Researcher: The starting design is a nanobody against a bacterial aspartate carbamoyltransferase, numbered sequentially along each chain.

Target: MPFDLERTTHRFSRTDTGGVQTVVADDPRDSTQITLVQQHLSAEVERFRRGDFSDPARIHGTEMPGLATLRAHGGRITITYEAVPDGARATYATDDVGLRDALHHWFDAQVSDHGPHATR

Starting design: QVQLVESGGGLVQAGGSLRLSCGASGTTFGFDTMGWYRQASGKQRELVASITIGGSTYYADSVKGRFTISRDNAKNTVYLQMNSLKPEDTAVYYCKASKLSFLMLYQYWGQGTQVTVSS

In silico complex, binder last:
């Protein structure tokens, strides 16, 4: 069940080993929205862990930066899910410099393409 | 290349009604959330109403009971029925559509349509 994307804030922050994606409900009293955010991100983290990268490339006419490498080798990236008070967080980590750089390119594309609801 | 095109704006007397439409083109997928924002002169853009692909809706307090959002998923189109219009509803209304797929967020904006409510 999808949450309302217009009432959430998405942050994509690079780290030295990968990146952190945080999604929070804009109204901290909206417990239904918070639960839906947590359920959705938990499910997507499990898709990532299984190596299920279907569909990301089909949303853009040109594949987003770094996505081909992530699709080919994403199983070597550790992703950790954590519930936070108003939403959820996914932490991506790898000791492979090439994969870290691919994650960074992917994160940078998310911020540059998506406007005010996506920040670093 | 995704494009959103709004229509249905115009001039109306207070108490009147307008229906805004926004069609999305350039895509084969449906959006997770579609919505309407408005920006009055000199003010920040604000969310008016939103609707998820599953039909769940949200309304700003200032429009509850007067505005109704709906969508036609087959046409990739969102509508805003605006009843009992007030001069305070005067603004440029913007359509927005967004999708979250495999942790990637995609957002698209329309160019806006002017709504003017005269007293």
């Amino acid at each position: 069940m999808p949450f309302d994307l217009e009432r959430t804030t998405h942050r994509f922050s690079r780290t030295d080993t990968g990146g952190v994606q945080t999604v929070v409900a804009d109204d901290p009293r909206d417990s239904t929205q918070i639960t839906l955010v947590q359920q959705h991100l938990s499910a997507e983290v499990e898709r990532f862990r299984r190596g299920d990268f279907s569909d990301p490339a089909r949303i853009h006419g040109t594949e987003m930066p770094g996505l081909a490498t992530l699709r080919a080798h994403g199983g070597r990236i550790t992703i950790t899910y954590e519930a936070v008070p108003d939403g959820a967080r996914a932490t991506y980590a790898t000791d492979d410099v090439g994969l870290r750089d691919a994650l960074h390119h992917w994160f940078d594309a998310q911020v540059s393409d998506h406007g005010p609801h996506a920040t670093r | 290349q995704v494009q959103l095109v709004e229509s249905g704006g115009g001039l109306v007397q207070a108490g009147g009604s307008l229906r805004l439409s926004c069609g999305a083109s350039g895509t084969t997928f449906g959006f997770d959330t579609m919505g309407w924002y408005r920006q009055a002169s000199g003010k920040q853009r604000e969310l008016v109403a939103s609707i998820t692909i599953g039909g769940s809706t949200y309304y700003a307090d200032s429009v509850k009971g007067r505005f109704t959002i709906s969508r036609d998923n087959a046409k990739n189109t969102v509508y805003l029925q605006m009843n009992s219009l007030k001069p305070e509803d005067t603004a440029v209304y913007y359509c927005k559509a967004s999708k979250l797929s495999f942790l990637m967020l995609y957002q698209y904006w329309g160019q806006g349509t002017q709504v003017t409510v005269s007293s």

How does it sit?

Modeller: Every structure and outcome here is a computed prediction, with no binding measurements behind it. The binder surrounds the target's Glu6, with hydrogen bonds from Tyr37 and Ser98 and a salt bridge from Lys96, while its Ser50 hydrogen-bonds to the target's Asp4. In the CDR3 loop, Phe102 through Tyr106 lie against a largely helical target surface that includes Glu44, Phe53, His60 and Trp106. This design is the incumbent until another beats it.

Researcher: Does S98F with Q107L improve binding, or is it a liability?

Modeller: It's predicted to be a severe liability. Ser98 touches the target's Leu5 and bonds to Glu6, whereas Gln107 only grazes its Asp113. The variant has no reliable placement. A bulky ring without a hydroxyl may not suit the space beside Glu6, but neither CDR3 change is isolated.

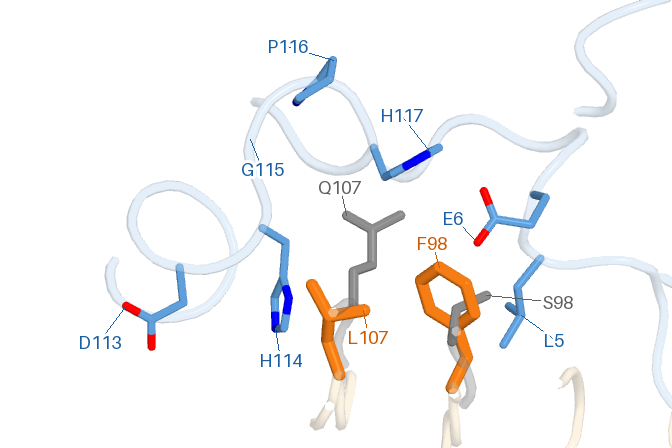
S98F and Q107L near the target's Leu5, Glu6 and Asp113, with old side chains gray, new ones orange and target residues blue. The close-ups each come from a single predicted structure, whose polar contacts are dashed; the text goes by what most predictions agree on, which may be fewer bonds.

Researcher: If the T33S variant were made, would it lose grip on the target?

Modeller: No, its predicted grip stays about the same. In CDR1, serine keeps threonine's hydrogen bond to the target's Leu5 backbone and its contacts with Leu5 and Glu6, so the methyl group seems dispensable. The incumbent stays.

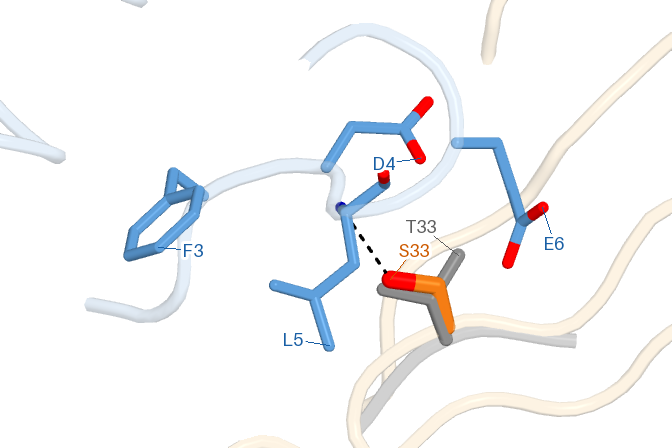
T33S beside the target's Leu5 and Glu6.

Researcher: Would you expect S50N, K96L and L105V to destabilise the complex?

Modeller: Yes, probably greatly, and no convincing pose emerges. The changes remove the CDR2 serine that bonds to the target's Asp4, the charge that pairs with Glu6, and part of the side chain resting against His10 and Phe12. Losing the salt bridge is a plausible cause, though the three are confounded.

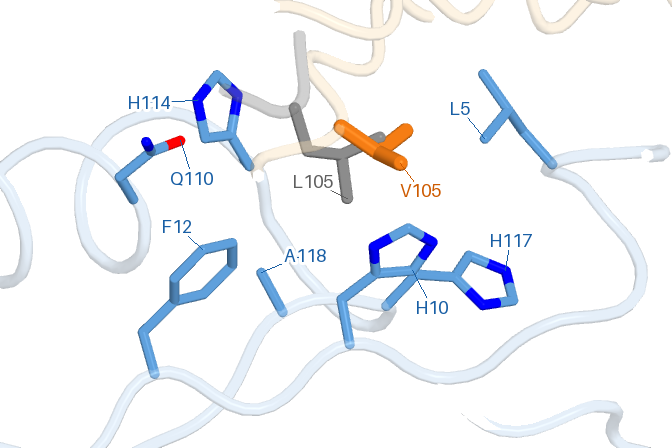
L105V, laid onto the earlier design's pose, near the target's His10, Phe12 and Gln110.

Researcher: So if I introduce Q107M, does binding go down?

Modeller: No, predicted binding goes up. Where glutamine hardly reaches the target, methionine lies against its His114, and a flexible, nonpolar chain plausibly suits that ring's face. The binder's Thr33 and Leu100 also gain hydrogen bonds to the target's Phe3 and His40, although its Tyr37 loses one to His117. This becomes the incumbent.

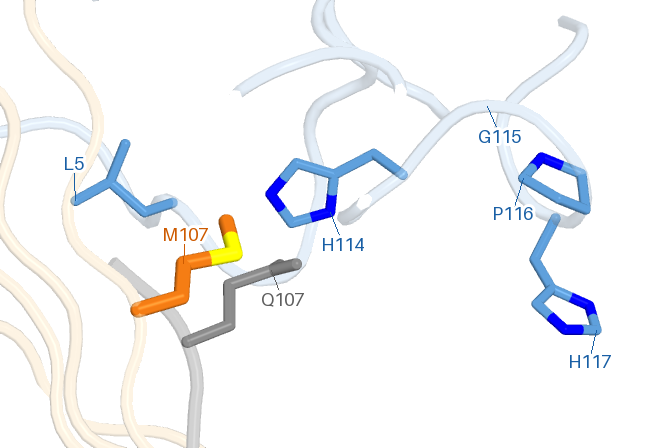
Q107M near the target's His114 and His117.

Researcher: Do K96Y, F102K and M107Q help or hurt?

Modeller: They are predicted to hurt badly, leaving the binder's position uncertain. They remove the salt bridge to the target's Glu6, put a charge where a ring meets its Phe53 and Pro56, and take away the methionine beside His114. Any of these could contribute.

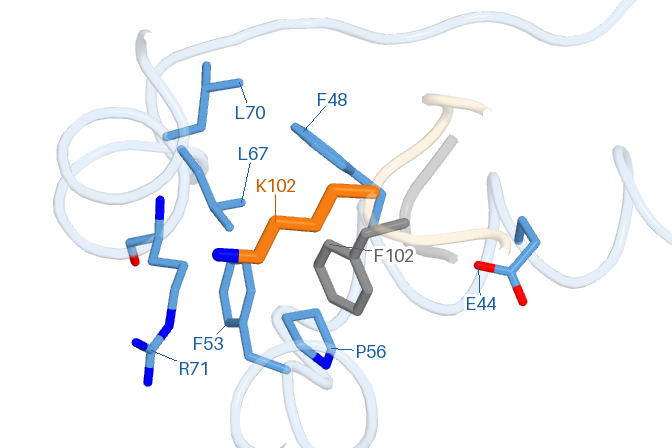
F102K, laid onto the earlier design's pose, near the target's Glu44, Phe53 and Pro56.

Researcher: Would a variant with T33S and T52V lose grip?

Modeller: No, its modelled grip tightens. In CDR2, Thr52 touches only the target's Asp4, while the similarly shaped but nonpolar valine also reaches Pro2 and Phe3. Ser33 trades a bond to the Phe3 backbone for one to Glu6, and the binder's Tyr37 regains its bond to His117. Since T33S was neutral earlier, I suspect valine matters, but it is never tested alone. Both changes enter the incumbent.

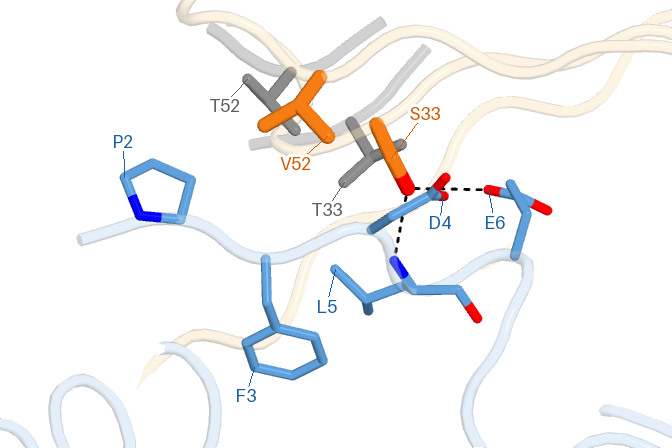
T33S and T52V along the target's Pro2 to Glu6.

Researcher: Would you expect K99L and Y106F to destabilise the complex?

Modeller: No, stability likely stays about the same. Leucine touches the target's Ile59 just as Lys99 does. Phe106 keeps tyrosine's contacts with Ile59 and His60 and adds Met64. Neither the charge nor the hydroxyl appears essential, but the incumbent stands.

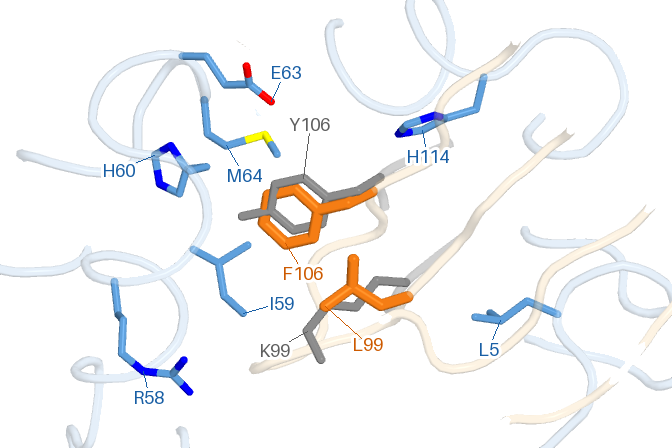
K99L and Y106F near the target's Ile59, His60 and Met64.

Researcher: If I introduce V52I, L105Y and Y106I, does binding go down?

Modeller: Yes, the prediction drops sharply. Ile52 keeps the target's Asp4 but loses Pro2 and Phe3. Tyr105 picks up Leu5 but gives up leucine's contact and backbone bond with His114. Ile106 makes no consistent contact where tyrosine covers Ile59 and His60. Shape seems to matter beyond hydrophobicity, though the blame can't be divided.

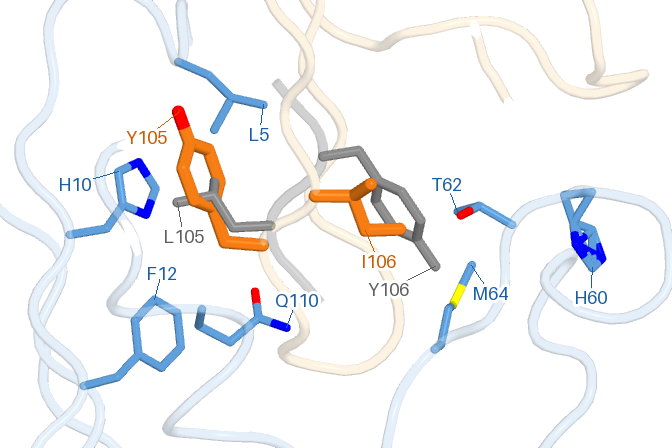
L105Y and Y106I near the target's His10, Phe12 and His60.

Researcher: Are G35K and Y106H an improvement or a liability?

Modeller: A major liability in the prediction, with no dependable pose. The binder's Gly35 sits just within reach of the target's Glu6, so lysine may crowd that site despite its complementary charge. His106 also offers Ile59 and His60 a smaller, more polar ring than tyrosine. Either could be responsible.

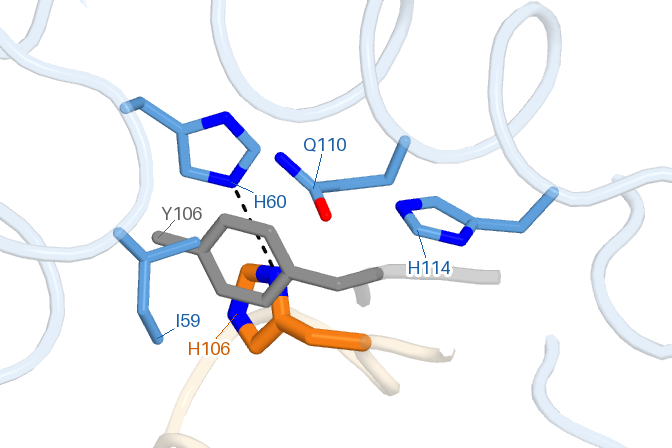
Y106H beside the target's Ile59 and His60.

Researcher: Would the F29L variant lose grip?

Modeller: No, its computed grip is essentially unchanged. Leucine preserves this CDR1 position's contact with the target's Ile59 and adds Arg58, so an aromatic ring seems unnecessary. The incumbent keeps Phe29.

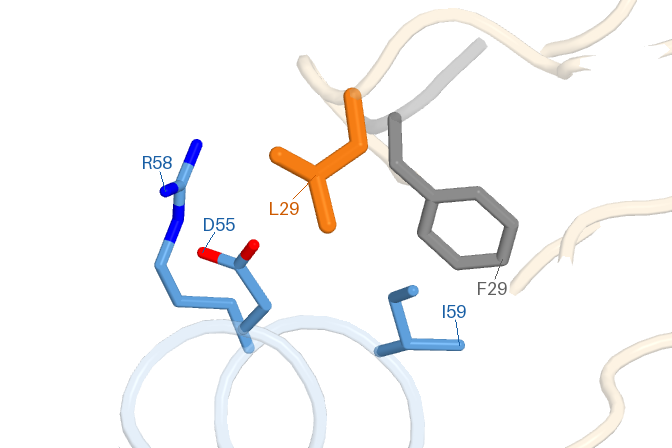
F29L near the target's Arg58 and Ile59.

Researcher: Would you expect L100F and M107E to destabilise the complex?

Modeller: Yes, it is likely destabilised. Phe100 adds contacts with the target's Leu5, His10 and Leu41, but loses leucine's backbone bond to His40. Glu107 keeps His114 and bonds to the Gly115 backbone, while losing methionine's contacts with Leu5 and His117. The binder's Ser33 also lets go of its bond to Glu6. The new contacts apparently don't repay those losses.

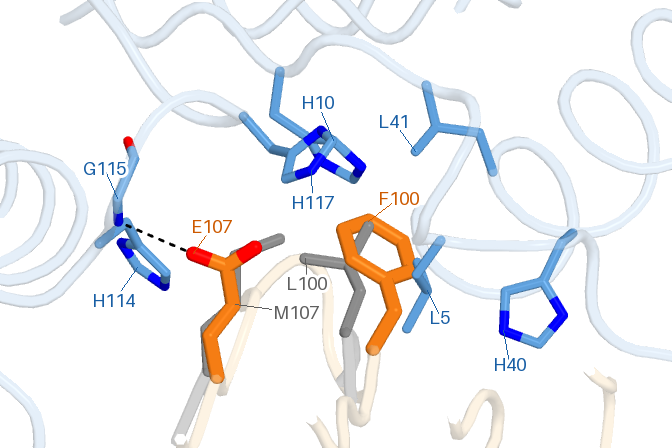
L100F and M107E near the target's His40, Leu41, His114 and Gly115.

Researcher: And with Y58D, S98T and Y106H, does binding go down?

Modeller: Yes, predicted binding falls steeply, and the pose is unresolved. In CDR2, aspartate removes the ring lying against the target's Arg7. Threonine adds bulk beside Leu5 and Glu6, and histidine again replaces the tyrosine over Ile59 and His60. Both designs with His106 fare badly, but each carries other changes.

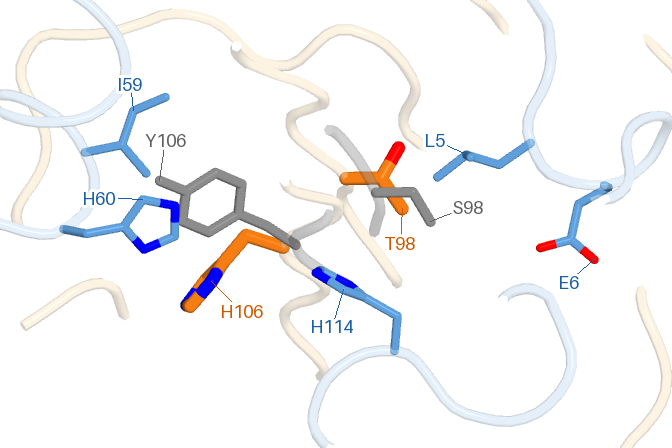
S98T and Y106H near the target's Leu5, Glu6, Ile59 and His60.

Researcher: Does S50I with S98G improve binding, or is it a liability?

Modeller: It's a large predicted liability, without a trustworthy pose. Ser50 bonds to the target's Asp4 and Ser98 to its Glu6. Neither replacement has a hydroxyl, which probably leaves those carboxylates short of partners.

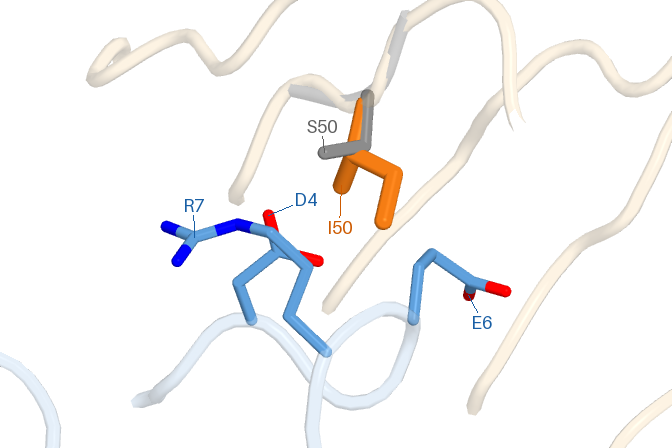
S50I, laid onto the earlier design's pose, near the target's Asp4, Glu6 and Arg7.

Researcher: If F29Y and Y106W were made together, would the grip loosen?

Modeller: No, the modelled grip holds about level. Tyr29 touches the target's Ile59 as phenylalanine does. Trp106 retains Ile59 and His60 and reaches Met64, while the binder's Phe102 loses contact with Phe48. There seems to be room for larger rings but no net benefit, so the incumbent remains.

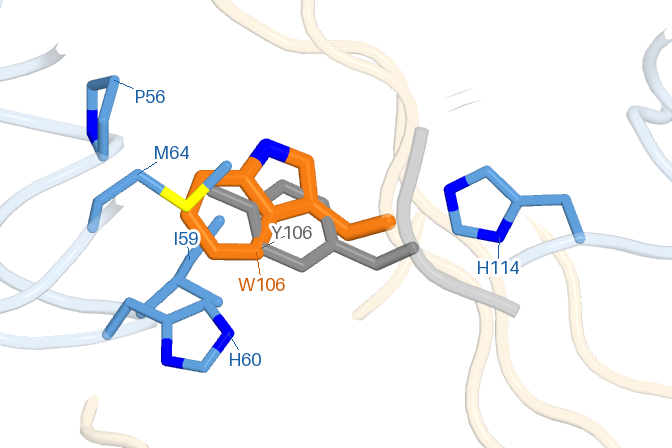
Y106W near the target's Ile59, His60 and Met64.

Researcher: Would you expect G35A and F102L to destabilise the complex?

Modeller: Yes, destabilisation is likely. Ala35 presses against the target's Glu6, which glycine only brushes, and the binder's Ser33 loses its bond to that glutamate. Leu102 keeps the backbone bond to Glu44 and the contacts with Phe53 and Pro56, but exchanges Phe48 for Arg47 and Asp52. Crowding at Glu6 or losing the ring could explain it.

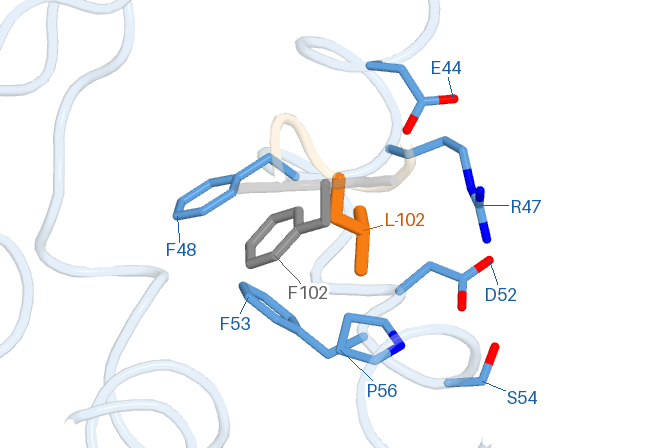
F102L near the target's Arg47, Phe48, Asp52 and Phe53.

Researcher: So if I introduce Y58F, F102H and Y106F, does binding go down?

Modeller: No, it is predicted to rise. Phe58 keeps tyrosine's contact with the target's Arg7. His102 shifts from Phe48 towards Arg47 and Asp52, as leucine does, but also hydrogen-bonds to the Asp52 backbone. A ring with a polar nitrogen may suit this partly polar site. Phe106 adds Pro56 and Met64 to Ile59 and His60, although the binder's Leu100 loses its bond to His40. No single change can take the credit, and all three enter the incumbent.

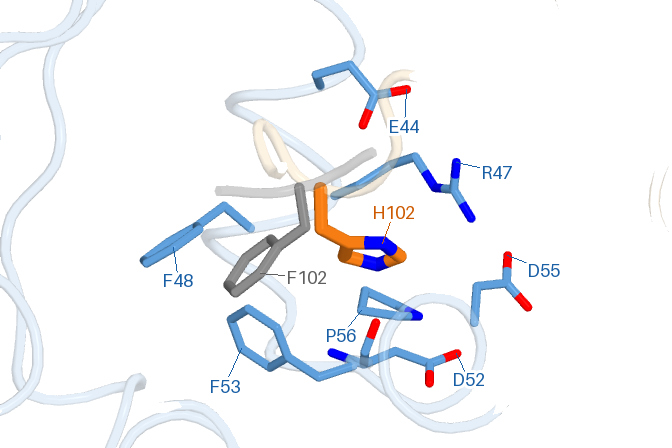
F102H near the target's Arg47, Asp52, Phe53 and Pro56.

Researcher: Does S98N improve binding, or is it a liability?

Modeller: It's a predicted liability. Asparagine keeps serine's contact with the target's Leu5 and its bond to Glu6, so its own contacts don't explain the result. Nearby, though, the binder's Ser33 loses Asp4 and its bond to Glu6, and its Leu100 loses Leu5. Lys96 gains a bond to His117, but the larger side chain may unsettle its neighbours. The incumbent stays.

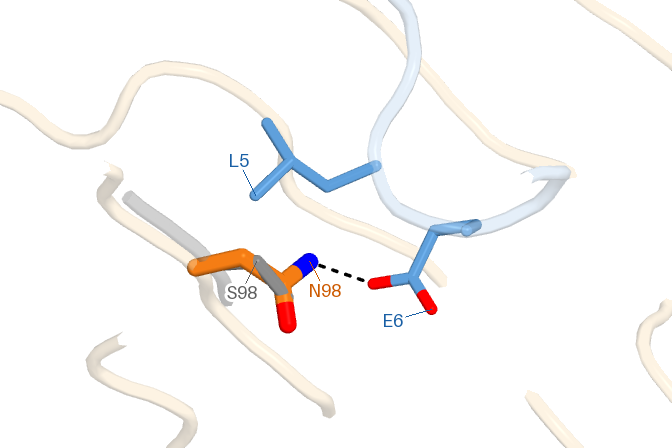
S98N beside the target's Leu5 and Glu6.

Researcher: Which design is best overall?

Modeller: The one carrying T33S, T52V, Y58F, F102H, Y106F and Q107M. It is predicted to bind far better than the start, with a confidently modelled interface.

Final design: QVQLVESGGGLVQAGGSLRLSCGASGTTFGFDSMGWYRQASGKQRELVASIVIGGSTFYADSVKGRFTISRDNAKNTVYLQMNSLKPEDTAVYYCKASKLSHLMLFMYWGQGTQVTVSS

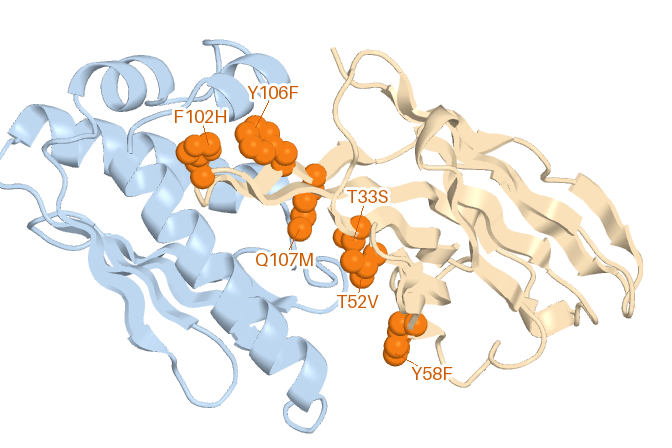
The whole final complex, with the target pale blue, the binder pale orange and side chains that differ from the start as orange spheres.

Researcher: What does this target want from a binder?

Modeller: The predictions favour a close-fitting polar network around the target's Asp4 and Glu6. On the binder, that means Lys96 for the salt bridge, Tyr37 as a hydrogen-bond donor, small hydroxyl side chains at 33, 50 and 98, and glycine at 35. Beside that network, they favour compact, nonpolar Val52 against the target's Pro2 and Phe3.

Along CDR3, they favour leucines at 100 and 105, and a ring at 102, with the best design's histidine bonding to the target's Asp52 backbone. The binder's Leu103 and Met104 sit against the target's Phe48 and Trp106 respectively, but are never varied. Position 106 suits phenylalanine, tyrosine or tryptophan over the target's Ile59 and His60, and 107 suits methionine against its His114. Binder positions 29 and 99 look tolerant.

The predictions argue against crowding the target's Glu6, stripping its polar partners, or putting isoleucine or histidine at the binder's 106. Most of those warnings rest on combined changes; only the gain from Q107M, the cost of S98N and the neutrality of T33S and F29L are seen in isolation.